Scientist: The target is a DUF1036 domain-containing protein from Actinomycetes: MGLYFQNSTSGTVWVAYAYSNSDCSSEGDPWSKKGWFQVAPSTEVKVRSGPVNGAKYFFFAENQDRSRSWSGEFTTQLPDRAFDWCWTTGSSDSRLLGMRKIIAPVTSIDHTINLT

The starting nanobody, numbered sequentially along its chain, is: QVQLQESGGGLVQAGGSLRLSCAASRSISNILAMNWYRQPPGMQRELVATITRNGRTMYADSVKGRFTISRDRARNTVYLQMNSLKPEDTGVYYCNALVSRGSDGGLASYWGQGTQVTVSS

This is the structural model for those sequences.
């Protein structure tokens, strides 16, 4: 059980996602963001373990050459390296990218985002 | 929960300038980011500029060097200074705020009603 990303494209996709984290409350926002998860073509990756029923997440994904992306309106700073940061954290080498909101169904213990 | 009101749009000749304002109904210190989007006629809305809570600014390539986003925390207002305007800058400009509503409420996105900018040649 968990949150999964399935890559239904022909090329490698890189995923960052955001999740609720009470440890970040002192940063003024109880949300974290983590990346990057590599998802090979026609495979899936579990980015988070445990039941996801009714939980909210955010994600950004892009292919290897950045010619295609899966994005949304929730802007945040994402670096070109591995990270596990509070939502408000950034760096001089970050891009400002928009994440897409996910709400996992209340009836499911896992949830898969299909990247097409 | 956050109400946004844009102003400052209008008709201007190419090469001219406009300053857009976005007044927020609550203190902008609790807002994670303020954004300006625009929607050209017959096209999708696109991100133009962002100012984050810590003051970092980012711009779309098409406006970089011509547009400046800034804020006045005392007035709960974000500005977009638009210089060297071109006909392709024509569109409805929207203010957008990203707000944290806590762990259970998640992140929320609030939009103003928009202000028309028309750049004539």

How does it sit?

Colleague: Every structure and effect here comes from computation, not measurement. The binder's CDR3 lays Leu107 against target Trp31, Phe58, Phe74 and Trp87, with hydrogen bonds to target Asp29, Trp31, Lys56 and Glu73 around it. CDR1 meets target Asp29, while CDR2 reaches target Glu27, Gln77, Ser91, Arg95 and Leu96.

Scientist: Is Gly105→Glu, in CDR3, predicted to at least match that design?

Colleague: Yes, it surpasses it and becomes the current lead. The glycine only grazes target Lys56, whereas the glutamate's backbone hydrogen-bonds to target Lys101. A negative charge plausibly suits those lysines.

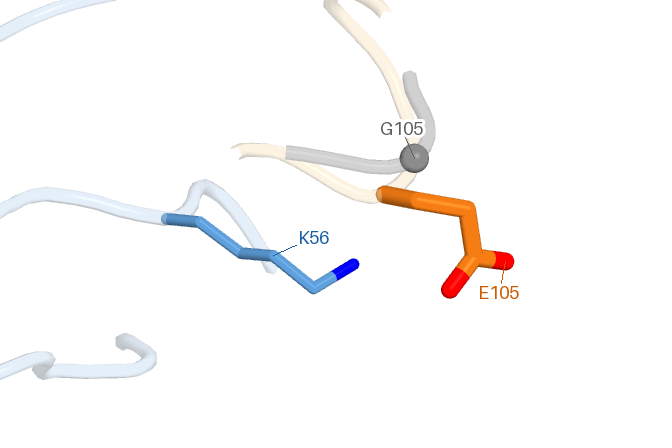
Gly105→Glu near target Lys56, with the old side chain gray, the new one orange and target residues blue. In every panel, a dashed line is a polar contact in that particular model; only those that persist from model to model count as bonds in the text.

Scientist: Do Arg53→Thr in CDR2 and Ser100→Val in CDR3 enhance predicted binding?

Colleague: No, they reduce it sharply, and the complex becomes uncertain. Arg53 hydrogen-bonds to the backbone of target Glu27, and Ser100 to target Asp29. Threonine is much shorter than arginine and valine has no hydroxyl, so either substitution could be responsible.

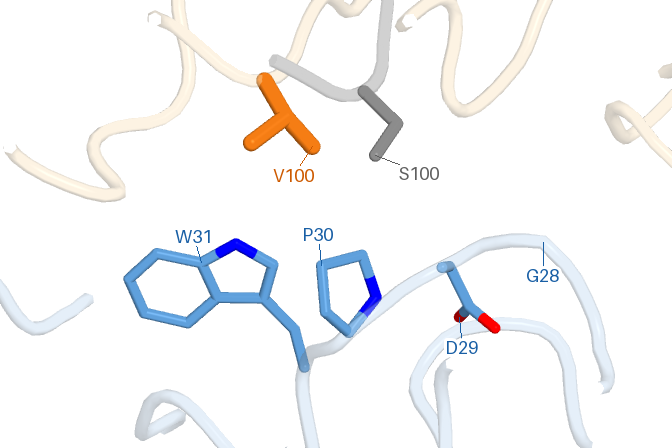
Ser100→Val beside target Asp29, Pro30 and Trp31.

Scientist: With Leu32→Asp in CDR1, is the binder expected to be less sticky?

Colleague: Yes, far less, with no reliable placement. Leu32 rests against target Asp29. Aspartate probably costs that nonpolar surface and also brings like charges together.

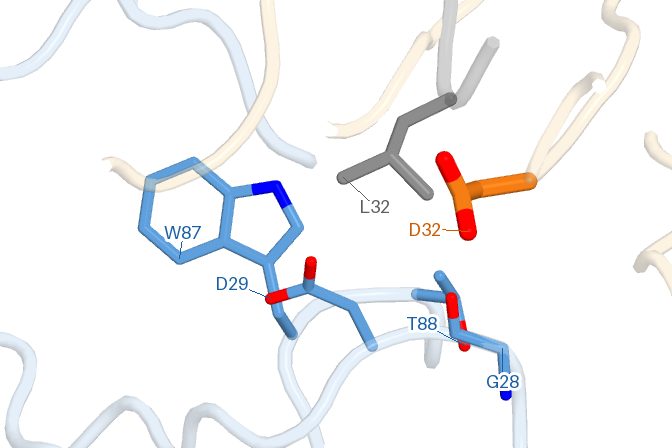
Leu32→Asp near target Asp29, Trp87 and Thr88.

Scientist: Do Gly106→Ala and Ser109→Glu, both in CDR3, keep up with the current lead?

Colleague: No, the prediction falls far short and gives no dependable pose. Gly106 skims target Trp31, while Ser109 hydrogen-bonds to target Glu73 and touches Phe74. Glutamate may repel Glu73, or alanine may restrict the loop.

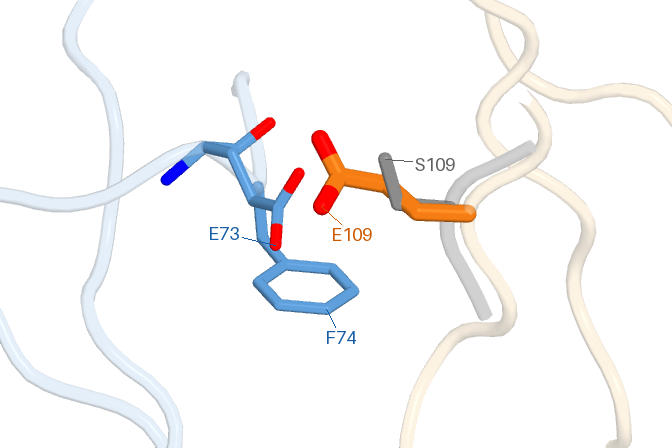
Ser109→Glu, overlaid on the earlier pose, by target Glu73 and Phe74.

Scientist: Does pairing Arg53→Lys in CDR2 with Leu107→Phe in CDR3 enhance binding?

Colleague: Yes, predicted binding improves, and both enter the current lead. Phe107 keeps the leucine's contacts with target Phe58, Phe74 and Trp87 and also reaches Asp29 and Trp31. Lys53 loses the bond to target Glu27. Binder Ser103 now touches target Pro30, while Ser100 sits less snugly against target Asp29. A ring among aromatics is an appealing explanation, but this step cannot separate the substitutions.

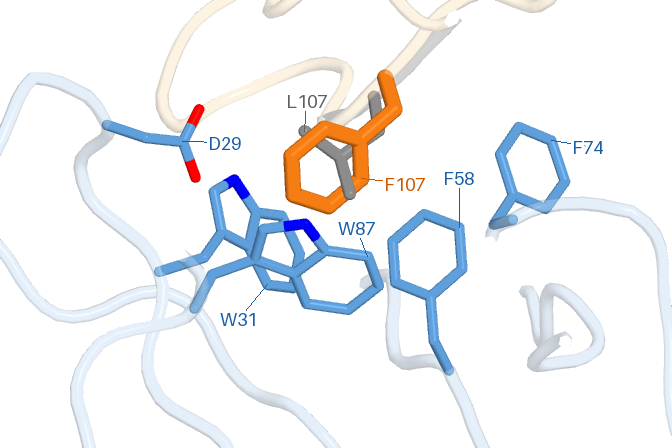
Leu107→Phe among target Trp31, Phe58, Phe74 and Trp87.

Scientist: Do Leu32→Asn in CDR1 and Phe107→Ala make it less sticky?

Colleague: Yes, much less in the prediction, which cannot settle on an arrangement. Leu32 only brushes target Asp29 and Thr88 in the current lead, while Phe107 is surrounded by target aromatics. Alanine probably leaves a gap there, though the asparagine may hurt too.

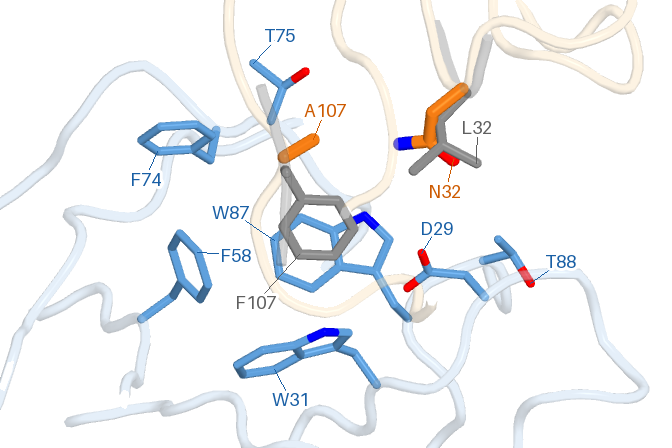
Phe107→Ala and Leu32→Asn, overlaid on the earlier pose, near target Asp29, Phe74 and Trp87.

Scientist: Does Phe107→Tyr alone hold the current lead's level?

Colleague: No, it is predicted to be far worse, with no trustworthy pose. Tyrosine adds only a hydroxyl, so the site lined by target Trp31, Phe58, Phe74 and Trp87 may lack room or a bonding partner for it.

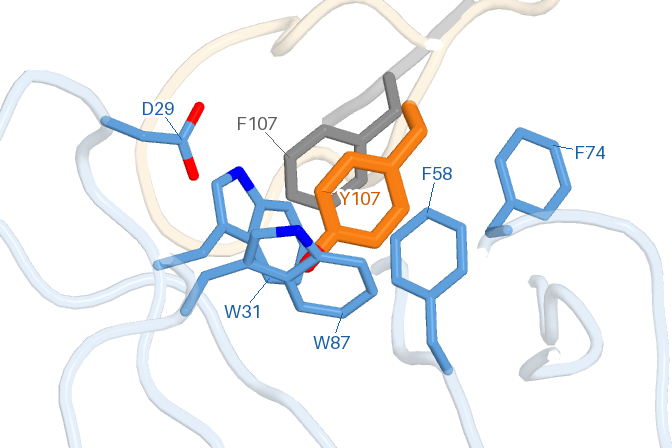
Phe107→Tyr, overlaid on the earlier pose, among target Trp31, Phe58, Phe74 and Trp87.

Scientist: Is binding enhanced by Leu32→Ala with Ala33→Pro, both in CDR1?

Colleague: No, computed binding drops steeply and the docking is unclear. Leu32 lies lightly against the target and Ala33 has no lasting contact, so contacts explain little. Losing leucine's bulk or constraining the backbone with proline could disturb the loop.

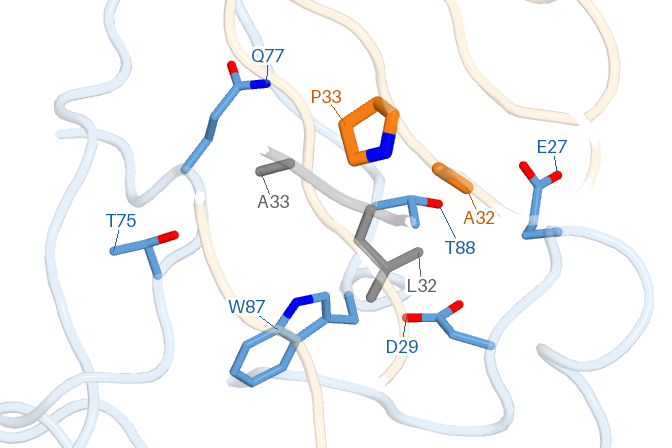
Leu32→Ala and Ala33→Pro near target Asp29, Trp87 and Thr88.

Scientist: Does stickiness fall with Asp104→Gly and Ser109→Asp in CDR3?

Colleague: Yes, it is expected to fall a long way, leaving no credible pose. Asp104 bonds to target Lys56 through its backbone, which glycine might loosen. Asp109 would replace a hydrogen-bond partner of target Glu73 with a like charge. Both acids at 109 come with a second substitution, so repulsion remains an inference.

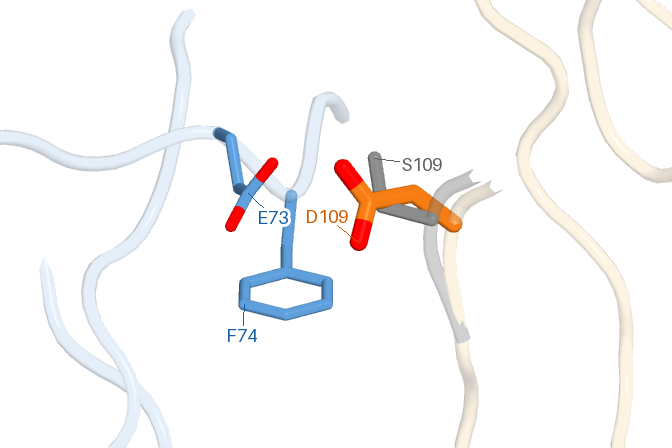
Ser109→Asp, overlaid on the earlier pose, by target Glu73 and Phe74.

Scientist: Are Thr52→Asp in CDR2 and Ser109→Asn at least as good as the current lead?

Colleague: Yes, the pair is predicted to be far better and becomes the current lead. Asn109 hydrogen-bonds to both the side chain and backbone of target Glu73, where serine bonds only to the side chain. Asp52 grazes target Gln77, whereas threonine has no stable contact. Binder Ser100 settles back against target Asp29, though Arg56 loses its bonds to target Gln77 and Ser91, and Leu98 eases off target Phe74. A neutral amide should suit Glu73, but Asp52 may share the credit.

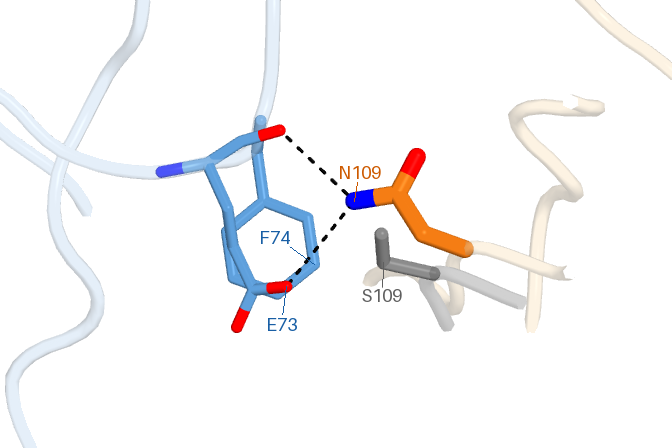
Ser109→Asn by target Glu73 and Phe74.

Scientist: Does Leu98→His, in CDR3, strengthen binding?

Colleague: No, predicted binding weakens greatly and the pose is in doubt. Leu98 only skirts target Phe74, Thr75 and Trp87, but a rigid, polar ring may fit poorly at the edge of that aromatic patch.

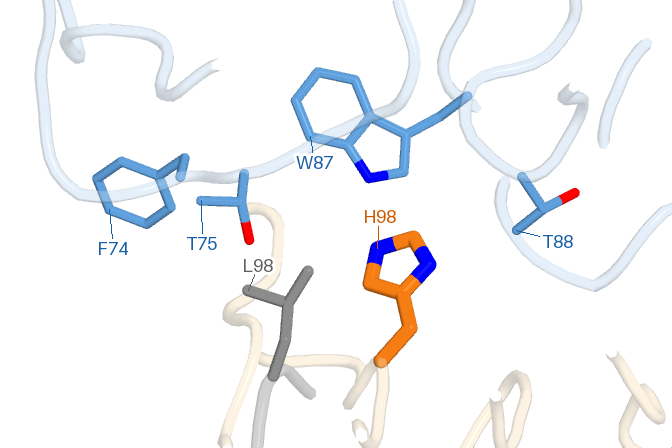
Leu98→His near target Phe74, Thr75 and Trp87.

Scientist: Is the binder less sticky with Leu32→Asn on its own?

Colleague: Yes, much less, as modelled. Asparagine still touches target Asp29, but the binder shifts. Its Ser100 and Ser103 lose close contact with target Asp29 and Pro30, and Asn109 loses its bond to the side chain of target Glu73. Since a neutral replacement also fares badly, leucine's nonpolar bulk probably helps seat the binder.

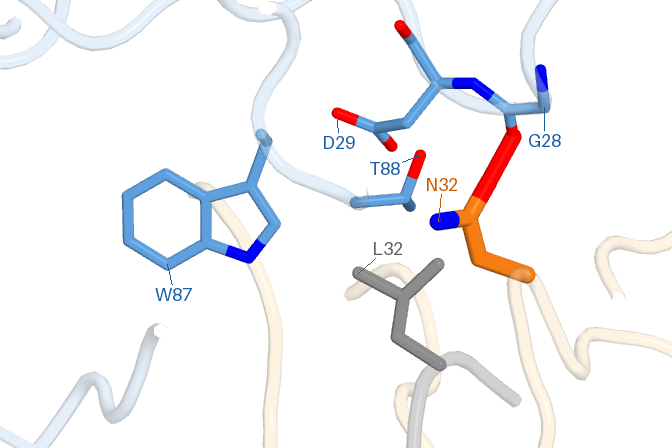
Leu32→Asn near target Asp29, Trp87 and Thr88.

Scientist: Does going back with Glu105→Gly and Phe107→Leu match the current lead?

Colleague: No, the prediction is far poorer. Glu105 in the current lead forms a salt bridge with target Lys56 and a backbone bond to Lys101, and glycine loses both. Leu107 keeps the aromatic contacts but misses target Asp29, and Asn109 loses a bond to target Glu73. Binder Lys53 gains a bond to target Glu27 and Leu98 moves against target Phe74 and Trp87, apparently without compensating.

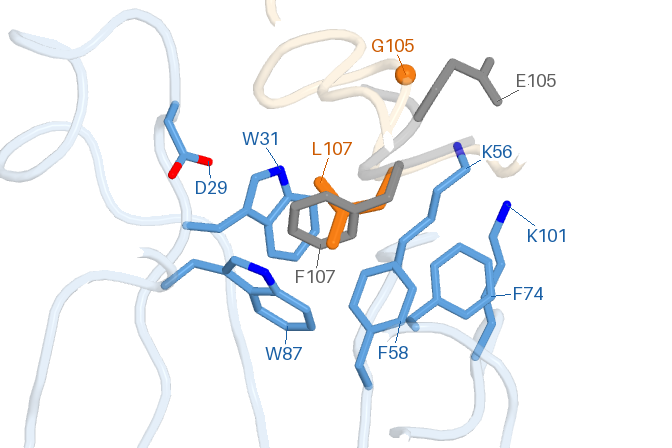
Phe107→Leu and Glu105→Gly with target Trp31, Lys56, Phe74 and Lys101.

Scientist: Do Asn54→Asp and Arg56→Glu, in CDR2, improve binding?

Colleague: No, a large decline is predicted. Asn54 brushes target Thr88 and Arg56 lies along target Gln77 and Gly90, while neither acid keeps a lasting contact. Losing arginine's reach or adding negative charge near binder Asp52 could explain it.

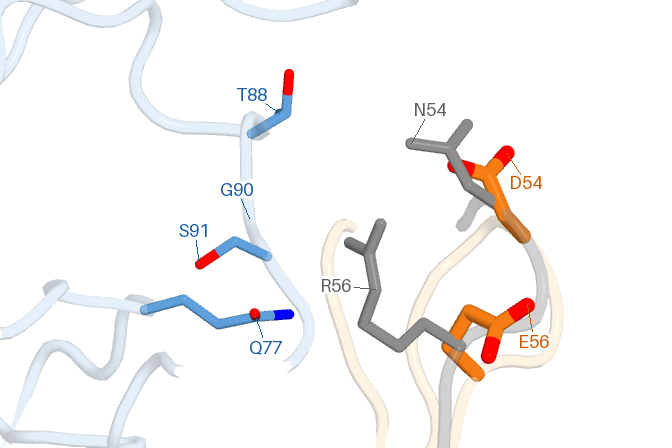
Arg56→Glu and Asn54→Asp near target Gln77, Thr88 and Gly90.

Scientist: Do Glu105→Asp and Phe107→Glu lower stickiness?

Colleague: Yes, heavily in the prediction, and no convincing complex emerges. Glu107 would put a charge among the target's aromatic rings, which is likely costly. The shorter Asp105 may also struggle to reach target Lys56.

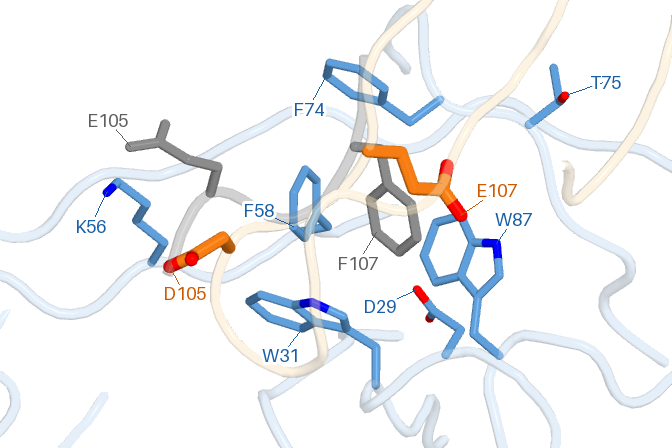
Phe107→Glu and Glu105→Asp, overlaid on the earlier pose, near target Trp31, Lys56, Phe58 and Phe74.

Scientist: Does Asp104→Glu with Phe107→Ile, in CDR3, equal the current lead?

Colleague: No, it is computed to fall far below it. Glu104 keeps the backbone bond to target Lys56, and Ile107 touches the same aromatics but misses target Asp29. Binder Ser103 leaves target Pro30, and Glu105 loses its links to target Lys56 and Lys101. Either substitution might be reshaping the loop.

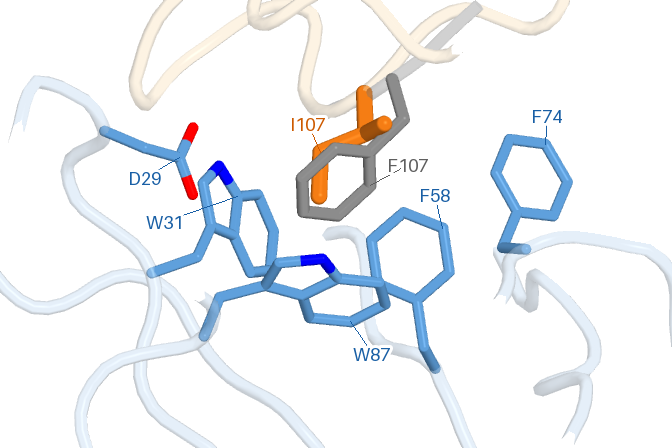
Phe107→Ile among target Trp31, Phe58, Phe74 and Trp87.

Scientist: Which design comes out best?

Colleague: The one carrying Thr52→Asp, Arg53→Lys, Gly105→Glu, Leu107→Phe and Ser109→Asn. It is predicted to bind far better than the start, with a confidently modelled interface: QVQLQESGGGLVQAGGSLRLSCAASRSISNILAMNWYRQPPGMQRELVATIDKNGRTMYADSVKGRFTISRDRARNTVYLQMNSLKPEDTGVYYCNALVSRGSDEGFANYWGQGTQVTVSS

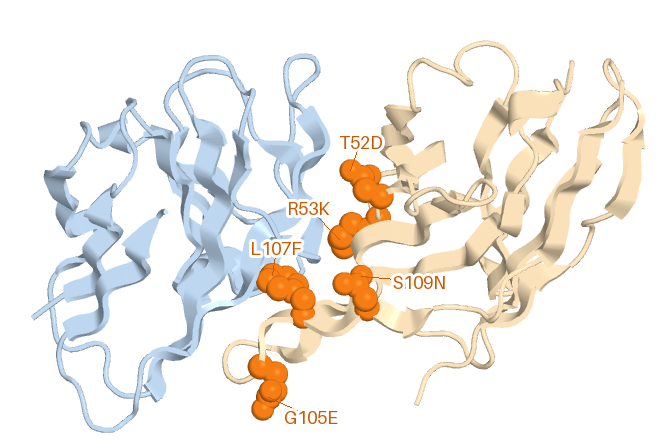
The final complex, with the target pale blue, the binder pale orange and side chains that differ from the start as orange spheres.

Scientist: So what does this target want from a binder?

Colleague: The predictions favor phenylalanine at binder position 107, against target Trp31, Phe58, Phe74 and Trp87. Around it they favor glutamate at 105 near target Lys56 and Lys101, and a neutral hydrogen-bond donor at 109 for target Glu73, with asparagine in the best design. They favor keeping the leucines at 32 and 98, and the best design also retains Ser100 for target Asp29 and Arg56 along target Gln77. Binder Leu47, Thr50 and Met58 cover target Leu96, though none is varied.

They argue against tyrosine at 107, histidine at 98, and aspartate or asparagine at 32. With less certainty, because those substitutions come in pairs, they also disfavor small, branched or charged residues at 107 and acids at 109 or at 54 and 56.